The target was a bacterial DUF2620 domain-containing protein: MQLNGKGVLNKMIRIAVGGAIDKAKIAEIIRKIGGEAVDVKIMSDIEAAMAVKNGNADYYIGACATGGGGALALAMALIGAAKCATVSMPGKPPQSENVRKAVKEGKVAFGFTNDHIEKAVPMIVNAILNNKEE

The starting design was a 67-residue minibinder: SKEEKELKKAIINALRSKEYYEQVYKNYMKELKKKGKKSKEKIRETKKEYKIKSKELDELIEALLKQ

Computed backbone of the complex, before any changes:
Amino acid sequence: MQLNGKGVLNKMIRIAVGGAIDKAKIAEIIRKIGGEAVDVKIMSDIEAAMAVKNGNADYYIGACATGGGGALALAMALIGAAKCATVSMPGKPPQSENVRKAVKEGKVAFGFTNDHIEKAVPMIVNAILNNKEE
Amino acid sequence: SKEEKELKKAIINALRSKEYYEQVYKNYMKELKKKGKKSKEKIRETKKEYKIKSKELDELIEALLKQ
Repeated sequence: MQLNGKGVLNKMIRIAVGGAIDKAKIAEIIRKIGGEAVDVKIMSDIEAAMAVKNGNADYYIGACATGGGGALALAMALIGAAKCATVSMPGKPPQSENVRKAVKEGKVAFGFTNDHIEKAVPMIVNAILNNKEE
Repeated sequence: SKEEKELKKAIINALRSKEYYEQVYKNYMKELKKKGKKSKEKIRETKKEYKIKSKELDELIEALLKQ
């Protein structure tokens, strides 16, 4: 039996879960998809944004009722809007191609509305994992 | 100085984020209010969320201005 060559010797992707709502559910979905490839920590919004700014986390993922505008409020302030991607808004569902493009462009903070958790979180995590494989 | 430039950038980013978040909040609240009682819990939740996060952003801005 052989283990994946991307085990513990490969660096885990560090994901800080911020936002205002449903953090435990978001973290659960991230862990389910990423398995041992991801290290997920739930934080306050300020802590999560600072973790990415300081290089202590690789990505920020968070939700608000208002979508990316609320979810990314602190991330835009601390990391900068150029590194942030609005994945969805109320009435504007996530699009996987847009998420993949954002990750490829070097965006590190992703915000969405909590109504879209089941679609948005897998799109973000899959895009991150696929970008690392390149 | 480089530290002053980074501080100015942080203040501008925070003010810009505050303006954007307020605009998004107002637009969503307008949409929710059109739905009447069906959206009452979502309105309450969204207002509470906005107050908490807007206060955090205000506190960040004030801290940056004091540096």

The site centred on a helical stretch of the target from Gly68 to Leu78, rich in glycine, alanine and leucine. Around it lay loop residues such as Ala20, Ala65, Thr66, Met89 and Pro90, the strand residue Cys64, and the acidic Asp45 and Asp115. The binder covered this surface with two helices. All structures and outcomes here were computed, and none was checked by experiment.

Each candidate was made from, and compared with, the best design so far, called the reference. Residues belong to the binder unless marked as the target's.

## Candidate 1: Tyr21Arg/Tyr25Glu

In the first helix, Tyr21 lay against the target's Gly69, Gly70 and Ala73, while Tyr25 grazed target Thr66. Predicted binding was far weaker, and the candidate had no reliable placement on the target. Glycines leave backbone exposed for a flat ring to cover, a job that a flexible, charged arginine may do poorly, although the glutamate could share the blame.

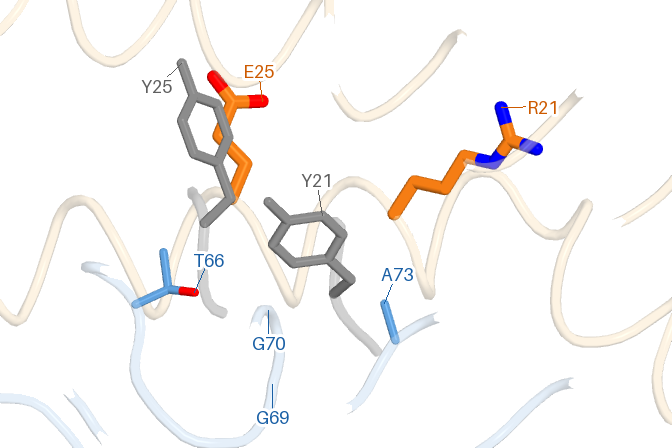
Tyr21Arg/Tyr25Glu laid onto the reference pose near target Thr66, Gly69, Gly70 and Ala73, with old side chains gray, new ones orange and target residues blue. The close-ups each come from a single predicted structure, whose polar contacts are dashed; a bond that most other predictions lack is treated as absent in the text.

## Candidate 2: Glu45Met/Glu49Asn/Glu56Gly

In the second helix, Glu49 packed against target Ala20, Cys64 and Ala65 and hydrogen-bonded to the Ala65 backbone. Glu45 brushed target Ile21, and Glu56 sat near the similarly charged target Asp45. This candidate was predicted to bind much worse. Its position was too uncertain to read contacts from. Asparagine may have lacked the reach of Glu49, and glycine may have loosened the helix.

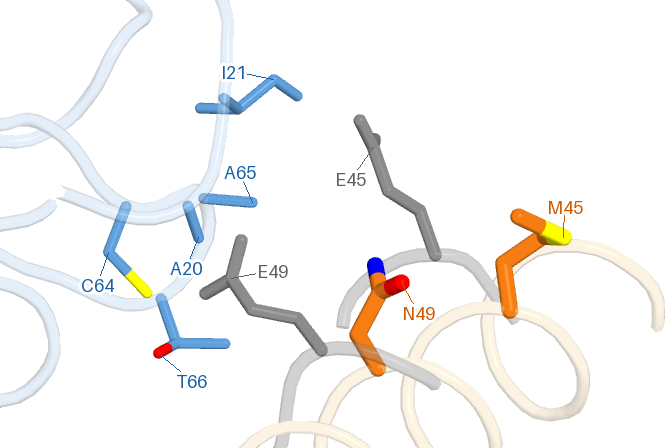
Glu49Asn and Glu45Met beside target Ala20, Ile21, Cys64 and Ala65.

## Candidate 3: Ser17Thr/Tyr21Arg/Val24Thr

Ser17 hydrogen-bonded to the backbone of target Ala73, Tyr21 covered target Gly69 and Gly70, and Val24 touched target Thr66, Gly69 and Met89. The combination was predicted to be very harmful, leaving no trustworthy arrangement of the complex. The recurrence of Tyr21Arg made it a suspect, but a hydroxyl in place of one of Val24's methyl groups might also have been costly.

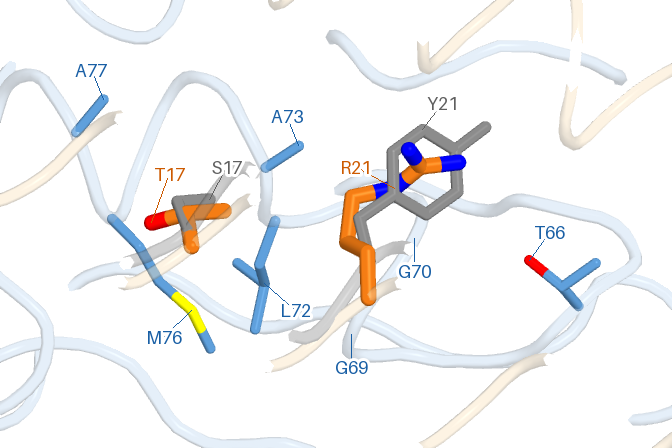
Tyr21Arg and Ser17Thr near target Gly69, Gly70, Ala73 and Met76.

## Candidate 4: Glu45Asp/Glu49Val

Glu45 made only glancing contact with target Ile21, whereas Glu49 rested on target Ala20, Cys64 and Ala65. Predicted binding fell sharply. Asp45 had no lasting contact, and Val49 merely skimmed target Ala20 and Cys64. Tyr21 also lost target Gly69, and Lys53 stopped packing against target Cys64 and Gly70. Valine cannot replace the side-chain hydrogen bond of Glu49, and its short reach probably unsettled neighbouring contacts.

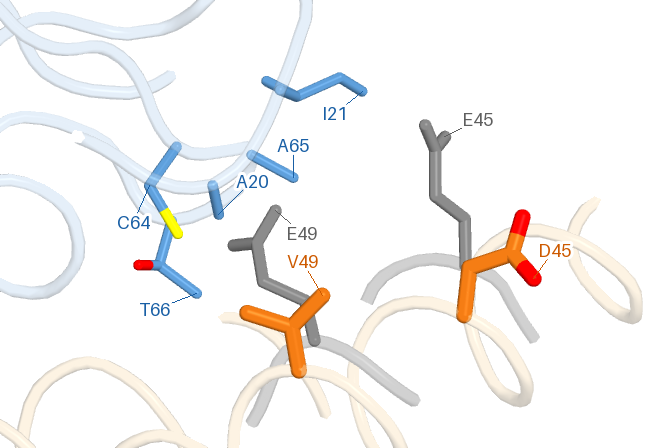
Glu49Val/Glu45Asp with target Ala20, Ile21, Cys64 and Ala65.

## Candidate 5: Glu56Asn/Leu57Val

Glu56 lay close to target Asp45, and Leu57 leaned on target Leu74. The pair was predicted to bind far worse. No dependable binding mode emerged. Removing a like charge should have eased repulsion, so a likelier cost was the shorter reach of valine, perhaps compounded by both new residues being poorer helix formers.

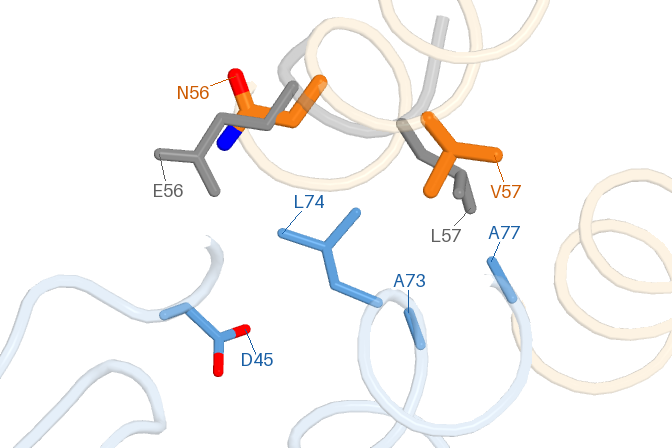
Leu57Val/Glu56Asn near target Asp45, Ala73 and Leu74.

## Candidate 6: Tyr20Glu/Glu49Met

Tyr20 packed against target Gly69 and Met76, and Glu49 held its hydrogen bond to target Ala65. These mutations were predicted to be strongly harmful, and the binder could not be placed with confidence. One put charge on a nonpolar patch, while the other kept the length of Glu49 but removed its carboxylate. Either could have been enough.

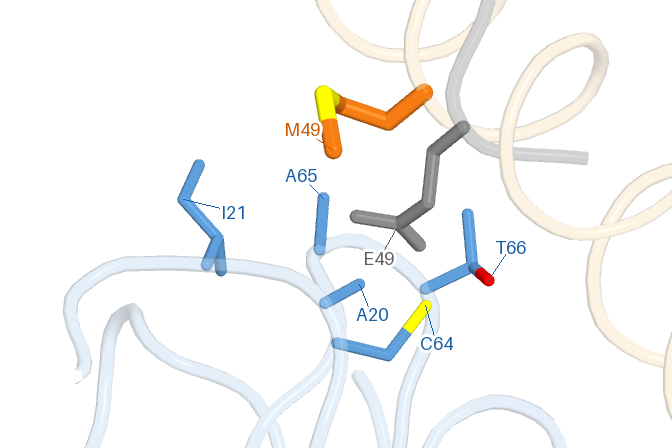
Glu49Met beside target Ala20, Cys64 and Ala65.

## Candidate 7: Asn13Met/Ala14Lys/Lys53Ala

Asn13 rested on target Ala77, which Ala14 just reached. Lys53 formed a salt bridge with target Asp45, packed against target Cys64 and Gly70, and hydrogen-bonded to the Gly70 backbone. Predicted binding was much weaker, with no convincing docked structure. Alanine may have left a gap at position 53, or the longer side chains at 13 and 14 may have crowded the target helix.

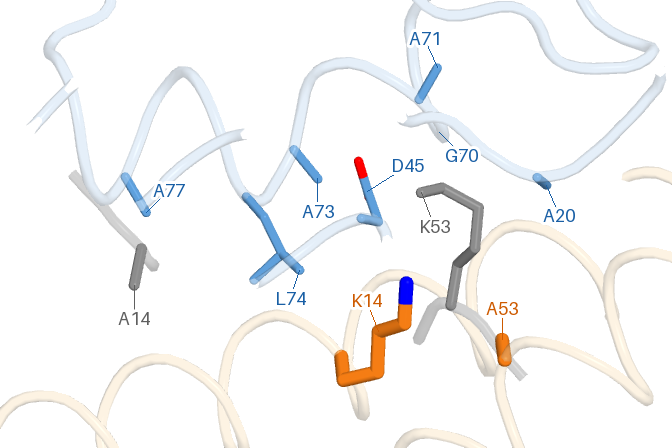
Lys53Ala and Ala14Lys with target Asp45, Gly70, Leu74 and Ala77.

## Candidate 8: Ala10Gln/Glu45Asp/Lys53Arg

Ala10 and Glu45 were peripheral, grazing target Ala77 and Ile21 respectively, while Lys53 engaged target Asp45, Cys64 and Gly70. The set was predicted to be harmless, with no clear gain.

Arg53 kept the salt bridge, packed against target Ala20 and hydrogen-bonded to the backbone of target Gly70 and Ala71. Gln10 lightly touched target Lys53, Ala77 and Leu78, and the binder's Asp45 had no persistent partner. Tyr25 settled onto target Thr66, and Glu56 was no longer near target Asp45. Since Glu45Asp was tolerated here, Glu49Val was the probable culprit in candidate 4.

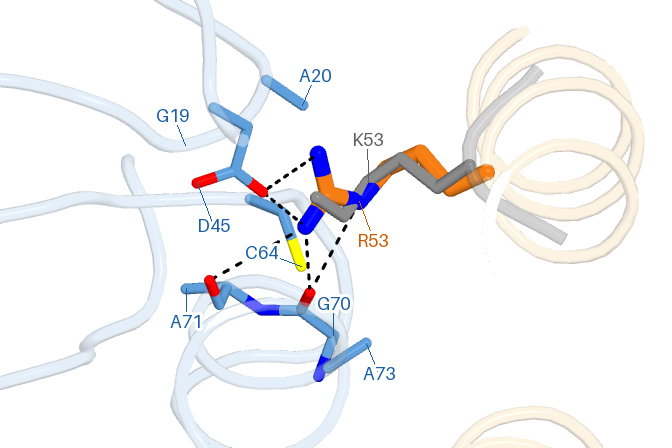
Lys53Arg among target Ala20, Asp45, Gly70 and Ala71.

## Candidate 9: Tyr28Leu/Leu60Val

Tyr28 spanned target Ala65, Thr66 and Pro90, and Leu60 packed against target Leu78. This candidate was predicted to bind worse. Leu28 kept target Thr66 and Pro90 but lost Ala65, and Val60 only brushed target Leu74 and Leu78. Both replacements were hydrophobic but smaller, which suggested that reach mattered at one or both ends of the interface.

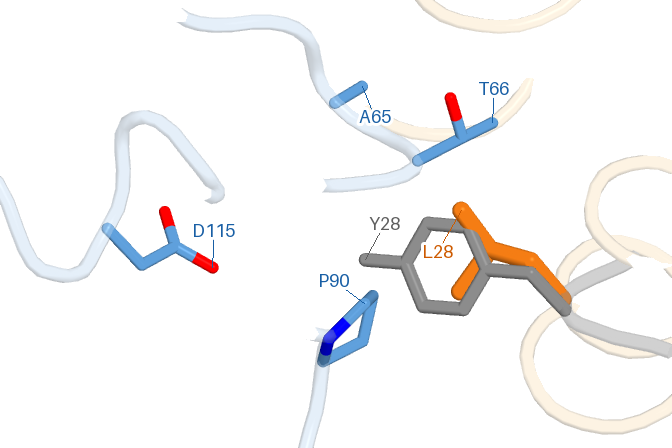
Tyr28Leu near target Ala65, Thr66 and Pro90.

## Candidate 10: Asn13His/Tyr21Leu

Asn13 touched target Ala77, and Tyr21 covered target Gly69, Gly70 and Ala73. A large loss of binding was predicted, and the complex had no well-defined geometry. Branched leucine may have fitted the glycine surface less well than a flat ring did, though histidine at position 13 could also have interfered.

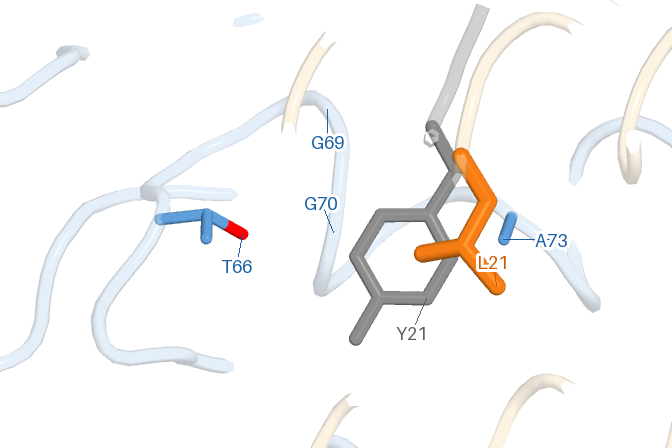
Tyr21Leu facing target Gly69, Gly70 and Ala73.

## Candidate 11: Tyr21His/Glu49Asp

Tyr21 lay on the target's glycine-rich helix, and Glu49 reached target Ala20, Cys64 and Ala65. Predicted binding was far weaker.

His21 kept target Gly70 and Ala73 but lost Gly69. Asp49 retained its hydrogen bond but lost target Ala20. Val24 left target Met89, and Lys53 traded packing on target Cys64 and Gly70 for Ala20, while Glu45 gained a hydrogen bond to target Asn114. Similar chemistry was apparently insufficient when the side chains were shorter.

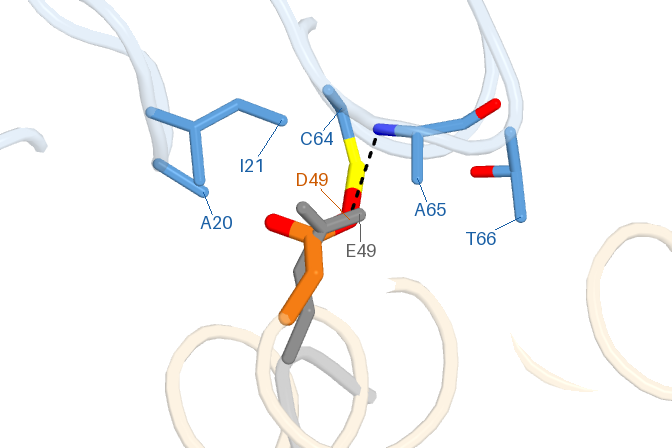
Glu49Asp beside target Ala20, Cys64 and Ala65.

## Candidate 12: Val24Asn/Lys42Tyr

Val24 sat among target Thr66, Gly69 and Met89, and Lys42 formed a salt bridge with target Asp115. Together the mutations were predicted to be very harmful.

Asn24 packed against target Gly69 and hydrogen-bonded to its backbone, but lost Thr66 and Met89. Tyr42 scarcely met target Asp115. Tyr20 gained a hydrogen bond to target Thr86, while Lys53 lost its packing on target Cys64 and its bond to Gly70. The new hydrogen bonds seemingly could not repay the lost packing and charge pairing.

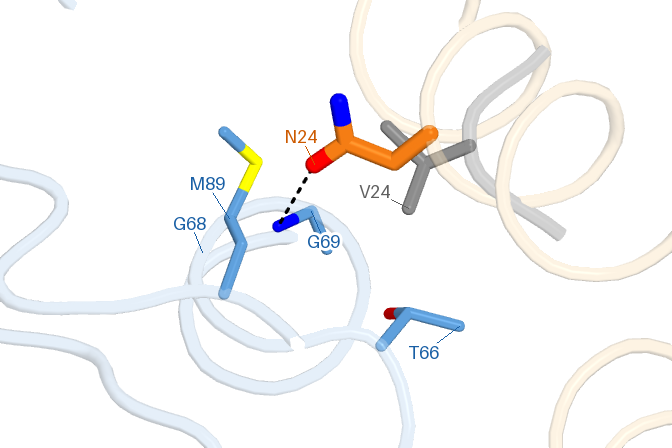
Val24Asn with target Thr66, Gly69 and Met89.

## Candidate 13: Ala10Leu/Val24Ile

Ala10 barely reached target Ala77, and Val24 packed against target Thr66, Gly69 and Met89. This candidate was predicted to bind better and became the reference.

Leu10 packed against target Lys53 and Leu78, Ile24 kept valine's partners, and Glu6 gained a salt bridge to target Lys53. Leucine probably extended the nonpolar interface, and isoleucine may have filled its space more snugly. Neither mutation was tried alone, so their shares remained unknown.

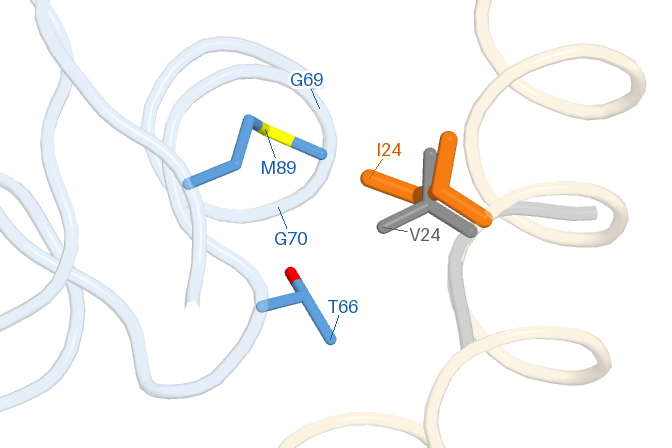
Val24Ile among target Thr66, Gly69 and Met89.

## Candidate 14: Ala14Ser/Ser17Ala/Glu56Gln

In the new reference, Ala14 grazed target Ala77, Ser17 hydrogen-bonded to target Ala73, and Glu56 packed against target Leu74 near target Asp45. Predicted binding was essentially unchanged, so the reference stayed. Ser14 still grazed target Ala77, Ala17 packed against target Met76 and Ala77, and Gln56 lightly touched target Asp45 and Leu74. Packing may have compensated for the lost hydrogen bond, and removing the like charge brought no evident benefit.

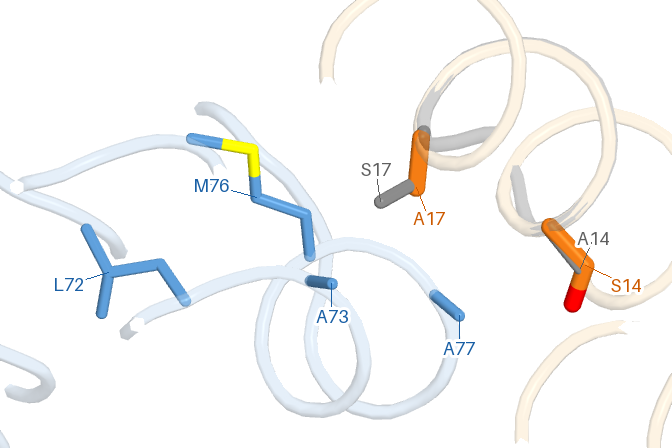
Ser17Ala and Ala14Ser near target Ala73, Met76 and Ala77.

## Candidate 15: Lys9Arg/Lys47Glu

Neither Lys9 nor Lys47 had a consistent partner on the target. The mutations were predicted to be harmless but were not carried forward. Arg9 and Glu47 likewise stayed clear of the target, which probably explained why even a charge reversal made little difference.

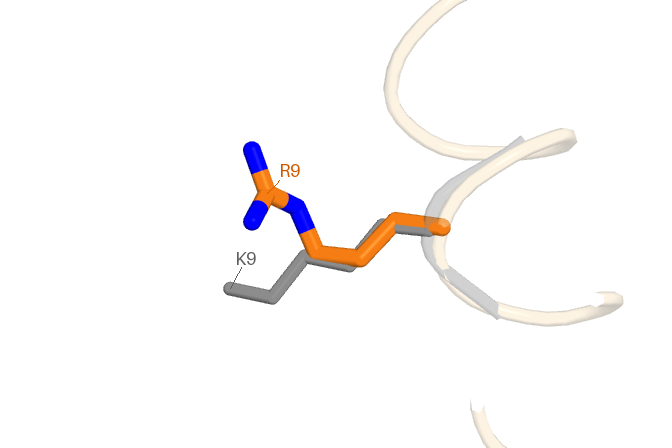
Lys9Arg, with no target residue close enough to be drawn.

## Candidate 16: Ala14Ser/Leu15Arg/Lys53Ile

Ala14 brushed target Ala77, and Leu15 had no regular target contact. Lys53 paired with target Asp45 and both packed against and hydrogen-bonded to target Gly70. Predicted binding was stronger, and this candidate became the reference.

Ser14 still only brushed target Ala77, Arg15 made no lasting contact, and Ile53 kept just the packing on target Gly70. The salt bridge was thus dispensable here, but the contacts did not explain the gain. Isoleucine may have spared the cost of partly burying a charge, though none of the mutations was isolated.

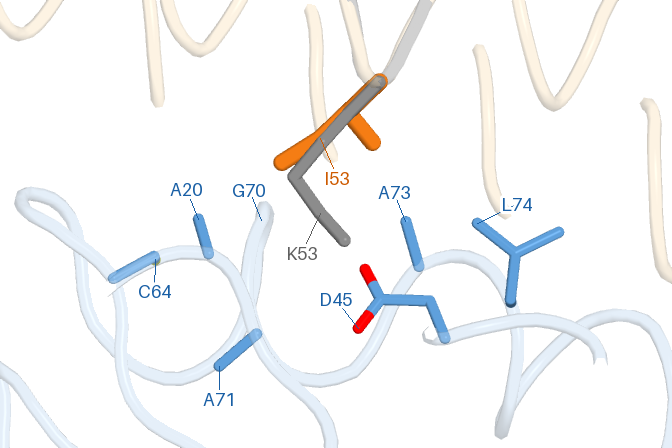
Lys53Ile near target Asp45, Gly70 and Leu74.

## The final design

Candidate 16 was the best overall, carrying Ala10Leu/Ala14Ser/Leu15Arg/Val24Ile/Lys53Ile. It was predicted to bind far better than the starting design, with a confidently modelled interface.

Its sequence was: SKEEKELKKLIINSRRSKEYYEQIYKNYMKELKKKGKKSKEKIRETKKEYKIISKELDELIEALLKQ

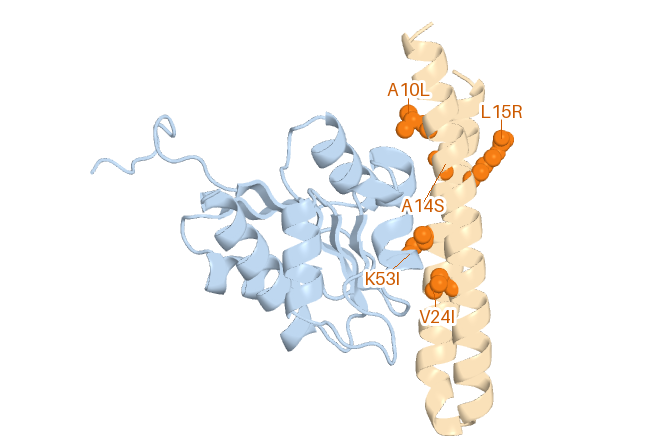
The whole final complex, with the target pale blue, the binder pale orange and side chains that differ from the start as orange spheres.

## What this target wants from a binder

Because mutations came in groups, these preferences were inferred. The predictions favored close, largely nonpolar coverage of the target's glycine-rich helix: Tyr20 and Tyr21 over target Gly69, Gly70 and Met76, Ile24 against target Thr66 and Met89, and Tyr28 reaching target Pro90. Leucines at 10, 57 and 60 suited the patch around target Leu74 and Leu78. Small residues fitted at 14 and 17, beside the retained Asn13.

Among polar residues, the predictions favored keeping Glu49, long enough to pack while hydrogen-bonding to target Ala65. The best design also paired Lys42 with target Asp115 and Glu6 with target Lys53. The binder's position 53 accepted lysine, arginine or isoleucine, so some bulk near target Gly70 seemed to matter more than charge.

The changes to avoid were replacing Tyr21 or Glu49, making position 24 polar, and shortening the large side chains at 28, 57 and 60. Every candidate that did any of these was predicted to bind worse.